# Designing a helical minibinder against SixA

A phenylalanine on a loop marked this site on the bacterial phosphohistidine phosphatase SixA, offering an aromatic surface among many charged side chains. All structures and all shifts in binding described here came from computation, and none was checked by experiment.

Target sequence: MQQILHIVRHAHASTAEPDEDRPLSQKGERQIDRLCQALRGKSLVAPNEIWHSDLKRAIETAQQLADGLELSAPLKTVDGLRPFDDPIAAAEIVDDSTHDLMVVGHEPNLSSLAAHLITGMQTLECVVFQKASILCLKRLKVGPQATPWQIEWHLHHRLFK

Starting binder: MDDDEASDIKEHNMAVLVYQVSPLEALEIVRKELEESKKEGSNPDFIEFLESLEKFLEKRANQ

The two are predicted to dock like this:
């Protein structure tokens, strides 16, 4: 069974206080619109669930992607996706999953999470996320056995101007 | 390279640098960079990242 994971860094956010309540900016909304226009109808992004941090900018990124891509996946706040969280806990939850997932979070957490999933070592920075970028990872899972996560593609909204 | 792309690169490079040293050393580095960035009028996104990182490191240094 092939399993798909999309890892998303939130789009550009406004300044506001407190930090957890910073919403997406108009620029951030346009970044997501570009991604959605490029991806809609192509079946490249079809997660069963969307996980996000509890920070407003991640929640709004997840919501706008789901709306623009016409996804029916439920959105869920998951611990371990804040900017400076240790990526190990989120990696374990992802590795235990059997569904196609999207996770929406922040740097540097996502770079460390991705490196851990791909290589097993979080000390190496193998993927760098710009705001409003999407990394697609795939693995083969057969019963309790699974391949490592492998990069399928990495897209940034500027590719679709 | 646009200003947002440059800011994202700076954020990443700062994270790599400060994760290699002690929380106290990291805090000193971030505070110096924050002071310089505010003085130079650097990208607000980078300044916000540094402020968030400073807050995180202050908690680590007090443990």
């Amino acid at each position: 069974m092939q399993q798909i994971l999309h890892i998303v860094r939130h789009a550009h956010a406004s300044t506001a206080e407190p930090d957890e309540d910073r919403p997406l900016s108009q620029k951030g909304e346009r970044q997501i619109d570009r991604l959605c226009q490029a991806l809609r109808g192509k079946s490249l992004v079809a997660p069963n669930e969307i996980w996000h941090s509890d920070l407003k900018r991640a929640i709004e990124t997840a919501q706008q992607l789901a709306d623009g891509l016409e996804l029916s996946a439920p959105l869920k706040t998951v611990d371990g996706l804040r900017p400076f969280d240790d990526p190990i806990a989120a990696a374990e939850i992802v590795d235990d999953s059997t569904h196609d997932l999207m996770v929406v979070g922040h740097e540097p957490n996502l770079s460390s999470l991705a490196a851990h999933l791909i290589t097993g070592m979080q000390t190496l920075e193998c993927v760098v996320f710009q705001k409003a970028s999407i990394l697609c990872l795939k693995r083969l899972k057969v019963g309790p056995q699974a391949t490592p996560w492998q990069i399928e593609w990495h897209l940034h909204h500027r590719l679709f101007k | 390279m646009d200003d947002d792309e440059a800011s994202d690169i700076k954020e990443h490079n700062m994270a790599v640098l400060v994760y290699q040293v002690s929380p106290l050393e990291a805090l000193e580095i971030v505070r110096k960079e924050l002071e310089e960035s505010k003085k130079e009028g650097s990208n607000p996104d980078f300044i916000e990242f540094l402020e968030s990182l400073e807050k995180f490191l202050e908690k680590r240094a007090n443990q």

The 63-residue binder met SixA with two helices. On helix 1, Asp4, Glu5, Asp8 and Glu11 formed salt bridges with target lysines and arginines. On helix 3, Phe49, Ser52, Leu53 and Phe56 gathered around that phenylalanine, target Phe84. Each round mutated the best design so far, called the reference.

## Helix 3 and the loops facing it

Round 1 put tyrosine in place of binder Glu48, alanine in place of Ser52, phenylalanine in place of Leu53 and histidine in place of Phe56. Predicted binding improved, and all four were kept. Glu48 had only grazed target Arg22, whereas Tyr48 lay against Thr15 and Arg22 and hydrogen-bonded to the Ala16 backbone. Positions 53 and 56 stayed on target Phe84, while Ala52 made little contact. Binder Asp45 gained salt bridges to target Arg22 and Lys131. No single mutation could be credited.

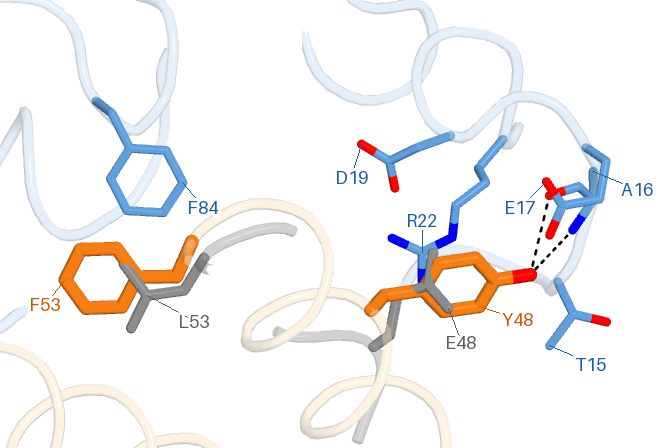
Tyrosine at binder 48 and phenylalanine at 53 near target Thr15, Arg22 and Phe84, with old side chains gray, new ones orange and target residues blue. Throughout, dashed lines are the polar contacts of just the one model drawn; the text follows the consensus of the predictions, so the two can differ.

In round 2, asparagine in place of binder Asp45 and proline in place of Tyr48 reduced predicted binding. Asn45 hydrogen-bonded to target His12, Ala13 and Arg22 but gave up both salt bridges. Pro48 kept target Arg22 and lost Thr15 and Ala16. The new hydrogen bonds apparently could not offset the missing charge and ring.

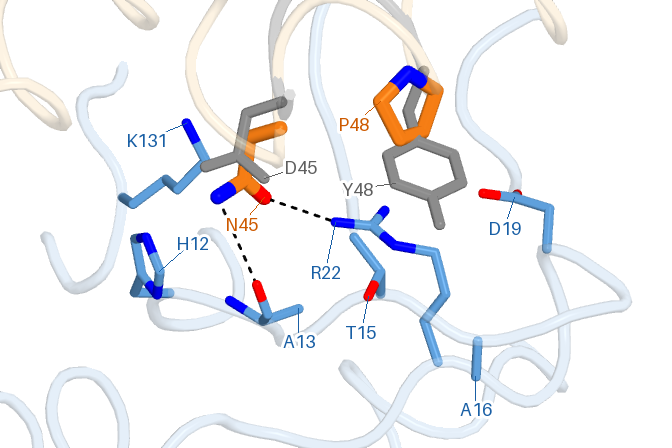
Asparagine at binder 45 and proline at 48, beside target His12, Arg22 and Lys131.

Round 3, with phenylalanine in place of binder Tyr48 and glycine in place of Ala52, was predicted to destabilize the complex. Phe48 still touched target Thr15 and Arg22 but, lacking a hydroxyl, lost the bond to Ala16. Gly52 brushed target Phe84 as alanine had. Either the lost bond or glycine's poor helix propensity could have been responsible.

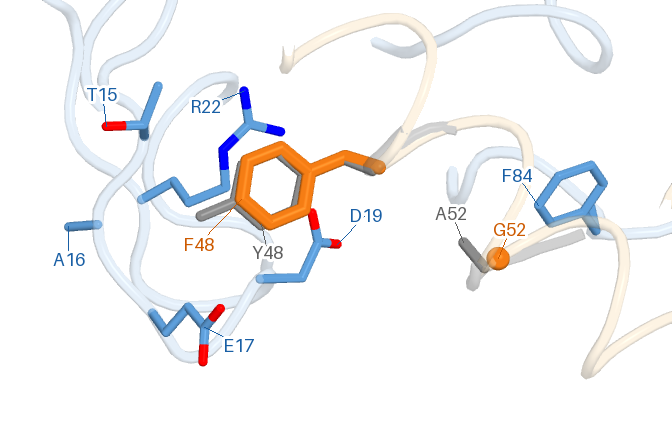
Phenylalanine at binder 48 and glycine at 52, with target Thr15, Ala16, Arg22 and Phe84.

Round 4 introduced phenylalanine in place of binder His12 and tryptophan in place of Asp45. By the model, this variant was far less likely to bind. Phe12 added target Glu125 to its neighbours Leu124 and Val128. Trp45 leaned on the target's His12 and Thr15, without the bridges to Arg22 and Lys131. Removing an acid from between two positive groups was plausibly the larger cost.

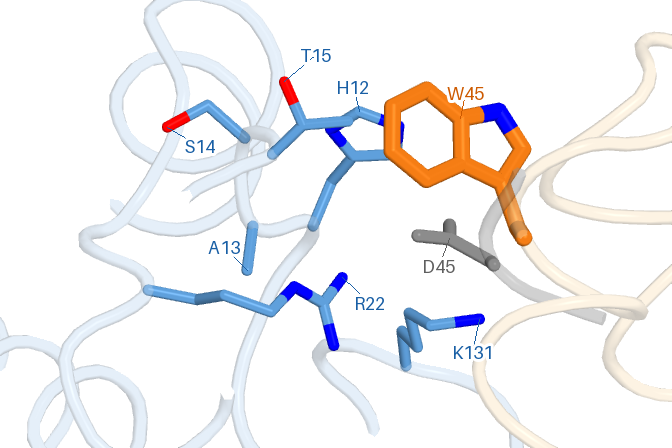
Tryptophan in place of binder Asp45, among target His12, Thr15, Arg22 and Lys131.

## The acidic end of helix 1

Proline in place of binder Asp8 and glutamine in place of Tyr48 greatly reduced predicted binding in round 5. Asp8 had paired with target Arg9 and Lys131, touched Gln130 and bonded to the Lys131 backbone. The variant could not be placed reliably, so its contacts were unknown. Proline removed a charge and may have distorted the helix, while glutamine lacked the ring that had rested on target Thr15 and Arg22.

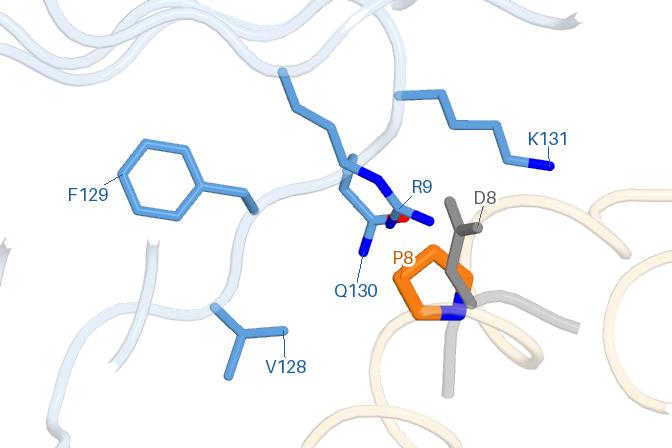
Proline in place of binder Asp8, near target Arg9, Gln130 and Lys131.

Round 6 combined serine in place of binder Asp8, tryptophan in place of Glu11, phenylalanine in place of Tyr19 and aspartate in place of Tyr48. The set was predicted to destabilize the complex severely, and no trustworthy arrangement emerged. Both original acids had bridged target Arg9 and Lys131, and Tyr19 had touched target Leu124. Stripping those charge pairs probably hurt, although Tyr48 was lost too.

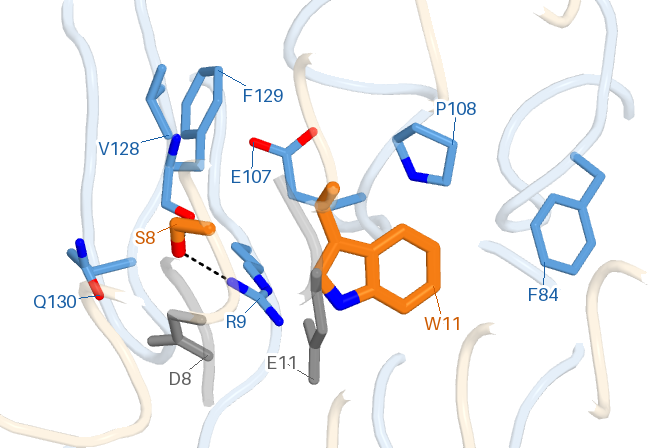
Serine at binder 8 and tryptophan at 11, near target Arg9, Phe84 and Glu107.

## Around target Pro108 and Leu124

With tyrosine in place of binder Ala15 and lysine in place of Gln20, the round 7 design was less likely to bind, by the model. Ala15 had touched only target Pro108, while Tyr15 also reached Phe84 and Leu124. However, binder Val16 lost target Glu125, and binder Phe49 lost Pro108. Position 20 made no lasting contact either way, which suggested crowding by the new ring.

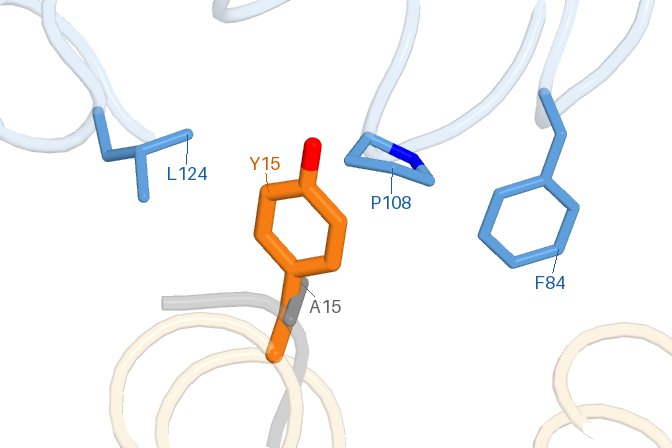
Tyrosine in place of binder Ala15, beside target Phe84, Pro108 and Leu124.

Round 8 tried arginine in place of binder Tyr19 and tyrosine in place of Phe49, and predicted binding was reduced. Tyr49 retained target Phe84 and Pro108. Arg19 exchanged contact with target Leu124 for a salt bridge to Glu125, and binder His12 and Val16 also left Leu124. The new charge pair may have been poor compensation for uncovering that leucine.

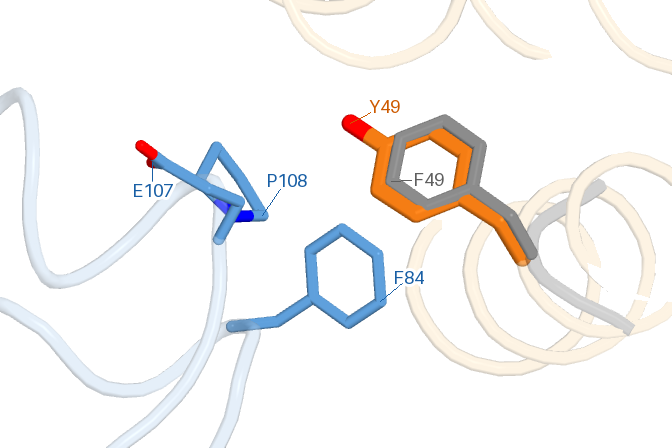
Tyrosine in place of binder Phe49, with target Phe84, Glu107 and Pro108.

## The polar surface near target His12

Round 9 put asparagine in place of binder Asp4 and arginine in place of both Gln20 and Phe53. Predicted binding was sharply reduced, with no dependable placement of the binder. Asp4 had bonded to target His12 and bridged Lys27, Phe53 had rested on target Phe84, and Gln20 had no steady partner. Losing the acid or putting a charge into the aromatic cluster could each have contributed.

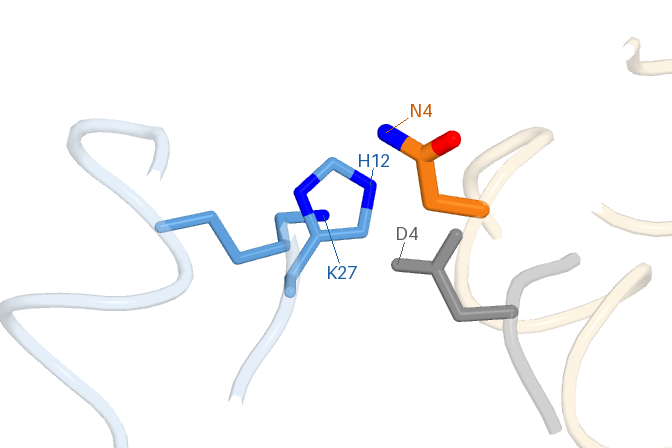
Asparagine in place of binder Asp4, near target His12 and Lys27.

In round 10, asparagine in place of binder Glu5, lysine in place of Pro44 and glutamine in place of Asp45 were predicted to destabilize the complex strongly. Asn5 lost the salt bridge to target Arg158, and Lys44 lost a faint contact with Thr15. Gln45 hydrogen-bonded to target Ala13 and Arg22 but could form no salt bridges. Binder Tyr48 also lost its backbone bond, and Phe49 left target Phe84. Again, amides seemed weak substitutes for acids.

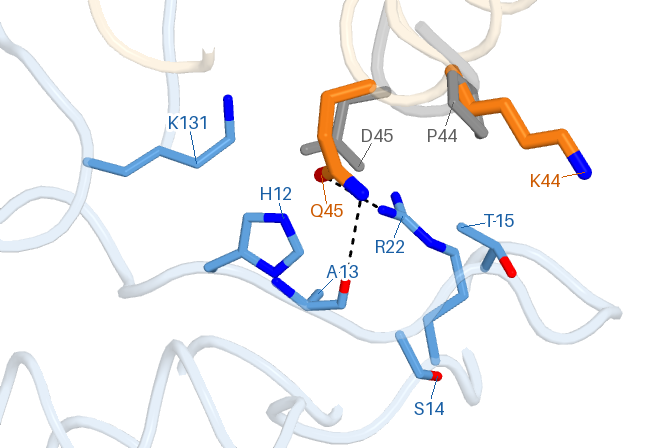
Glutamine at binder 45 and lysine at 44, beside target His12, Thr15, Arg22 and Lys131.

## The Glu125 loop and the binder's periphery

In round 11, arginine in place of binder His12 and lysine in place of Val16 were predicted to stabilize the complex, and both entered the reference. Lys16 preserved valine's contacts with target Leu124 and Glu125 and added a salt bridge to the latter. Its hydrocarbon stem and charged tip plausibly suited this mixed surface. Arg12 touched only target Val128, and binder Asp8 and Glu11 lost some contacts around target Lys131. Neither mutation was tested alone.

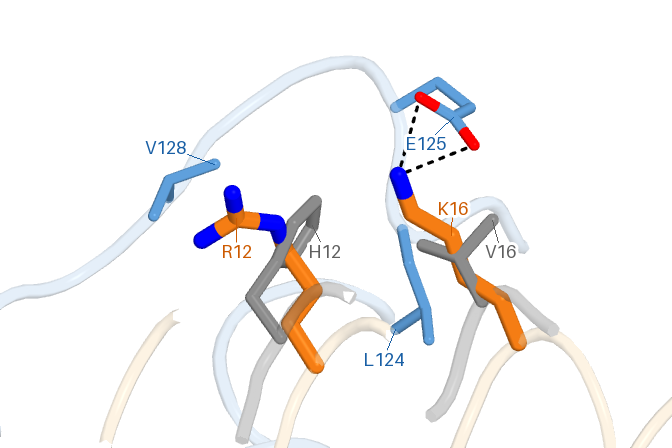
Arginine at binder 12 and lysine at 16, facing target Leu124, Glu125 and Val128.

Round 12 brought histidine in place of binder Asn43 and lysine in place of Arg60. The model judged this design more likely to bind, so it became the reference. Neither position, one in a loop and one in helix 3, had a stable target contact before or after, and binder Glu11 lost its bridge to target Arg9. The contacts did not explain the gain.

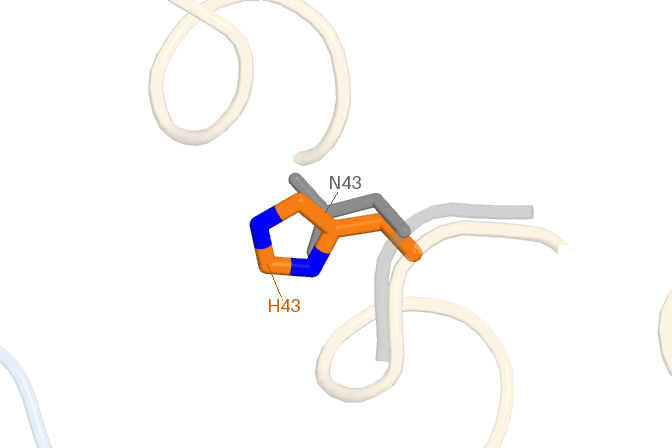
Histidine in place of binder Asn43, with no target residue close enough to draw.

Isoleucine in place of binder Ala15 and leucine in place of Tyr19 reduced predicted binding in round 13. Ile15 reached target Leu124 as well as Pro108, but Leu19 lost tyrosine's hold on both. Binder Arg12 and Lys16 also parted from Leu124. Extra bulk at 15 and shorter reach at 19 may have spoiled the fit.

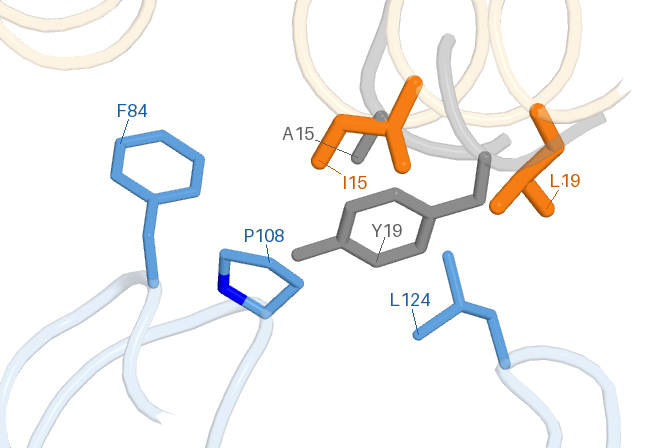
Isoleucine at binder 15 and leucine at 19, near target Phe84, Pro108 and Leu124.

Round 14 used tyrosine in place of binder Asp4, glutamate in place of Tyr19 and tryptophan in place of Tyr48. The variant was much less likely to bind, by the model, and its position was uncertain. It gave up the acid paired with target Lys27, the ring on Pro108 and Leu124, and the tyrosine fitted against Thr15, Ala16, Asp19 and Arg22. These costs could not be separated.

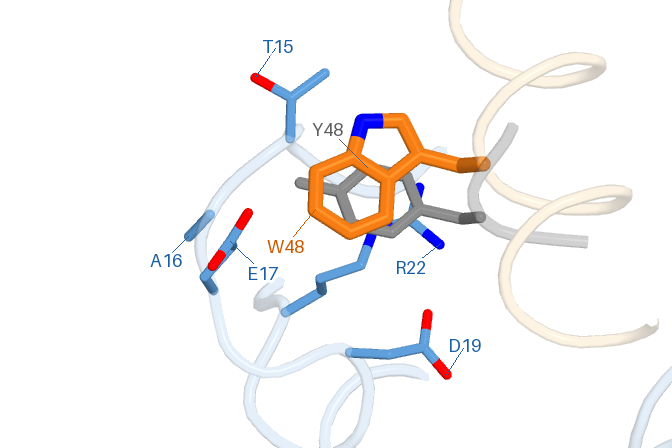
Tryptophan in place of binder Tyr48, with target Thr15, Ala16, Asp19 and Arg22.

Round 15 put glutamate in place of binder Asn13, glycine in place of Ala26 and alanine in place of Glu35. Predicted binding improved, and all three were carried forward. Position 13 lay on helix 1 and the others on helix 2, and none engaged the target steadily in either form. Binder Arg12 lost a contact with target Leu124, which left the improvement unexplained.

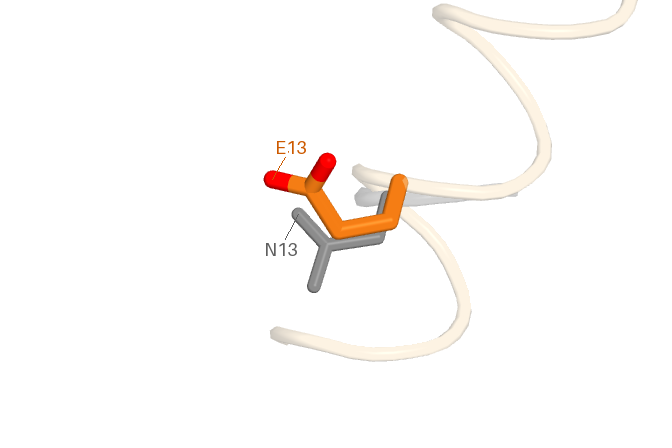
Glutamate in place of binder Asn13, with no target residue within drawing distance.

## Across both contact helices

Round 16 combined phenylalanine in place of binder Lys16, threonine in place of Tyr19, glutamine in place of Tyr48 and tryptophan in place of Ala52. These were predicted to destabilize the complex greatly, leaving no credible binding geometry. The charge paired with target Glu125 and two interface tyrosines were gone. Tryptophan may also have been too large where alanine had skimmed target Asp19 and Phe84.

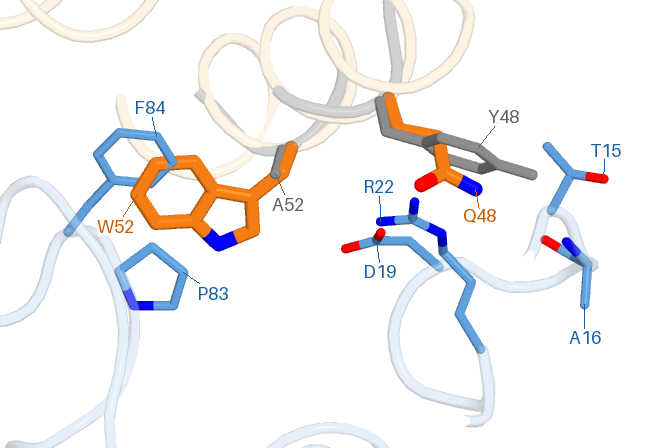
Glutamine at binder 48 and tryptophan at 52, laid onto the earlier pose near target Asp19, Arg22 and Phe84.

In round 17, histidine in place of binder Arg12, leucine in place of Phe53 and tyrosine in place of His56 reduced predicted binding. In the reference, Arg12 by now bridged target Glu107 and hydrogen-bonded to Ser111 and the Leu124 backbone. Histidine kept the backbone bond and contact with target Val128 but missed Glu107 and Ser111. Positions 53 and 56 both stayed on target Phe84, so the loss of arginine's reach and charge was a plausible cause.

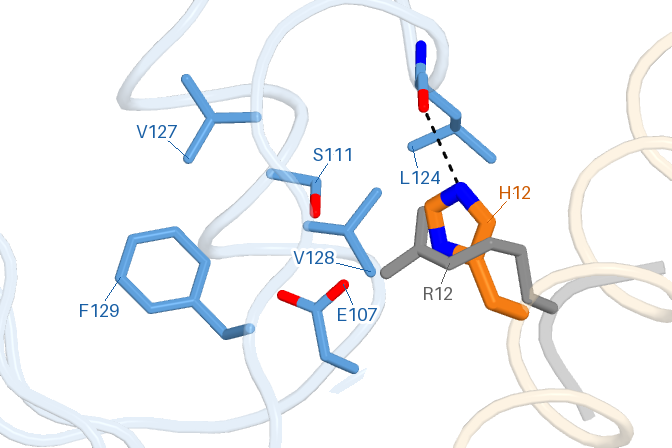
Histidine in place of binder Arg12, among target Glu107, Ser111, Leu124 and Val128.

Round 18 introduced glutamate in place of binder Asp8, lysine in place of Arg12, glutamate in place of Lys16 and arginine in place of Phe53. Predicted binding was greatly reduced, and the binder shifted. Glu8 lost the bridges to target Arg9 and Lys131, Lys12 moved to target Gln130, and Glu16 left target Glu125, perhaps through repulsion. Arg53 abandoned target Phe84 for Glu107 and Pro108, while binder Ala15 and Tyr19 lost their contacts. New salt bridges evidently did not repay these losses.

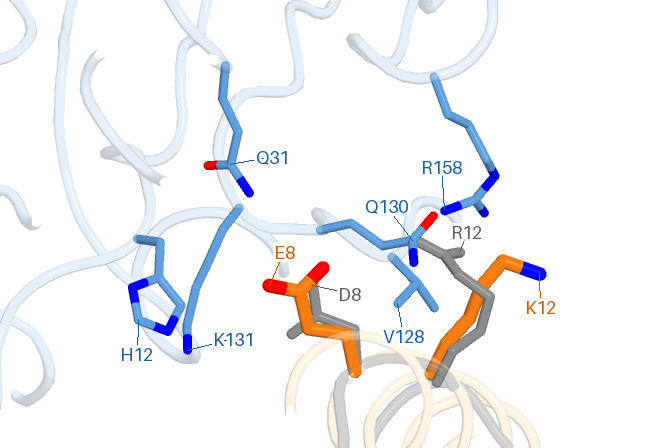
Lysine at binder 12 and glutamate at 8 near target Val128, Gln130 and Lys131, with the old binder laid onto the new pose.

## The whole interface

The best design came from round 15 and carried the mutations of rounds 1, 11, 12 and 15. By the model, it was far more likely to bind than the starting binder.

Final binder: MDDDEASDIKEREMAKLVYQVSPLEGLEIVRKELAESKKEGSHPDFIYFLEAFEKHLEKKANQ

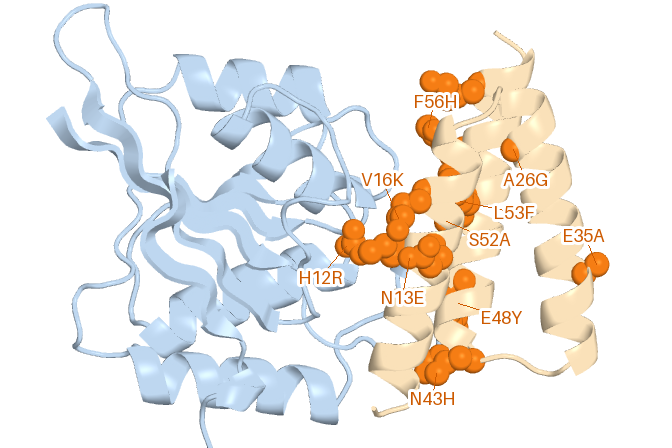
The final complex, with the target pale blue, the binder pale orange and side chains that differ from the start as orange spheres.

The predictions favored acids facing the target's basic residues: binder Asp4 at Lys27, Glu5 at Arg158, Asp8 at Arg9 and Lys131, and Asp45 at Arg22 and Lys131. Farther along helix 1 they favored long positive side chains, with Arg12 reaching target Glu107 and Lys16 reaching Glu125. A small Ala15 and an aromatic Tyr19 suited the patch formed by target Pro108 and Leu124. On helix 3, the preferred designs set Phe49, Phe53 and His56 around target Phe84, while Tyr48 offered a ring to target Thr15 and Arg22 and a hydroxyl to the Ala16 backbone.

The predictions disfavored designs that neutralized those acids, enlarged binder position 15, replaced Tyr19 or Tyr48, put arginine at 53 or introduced proline at 8 or 48. Because every round changed several residues, each preference remained an inference from combined mutations.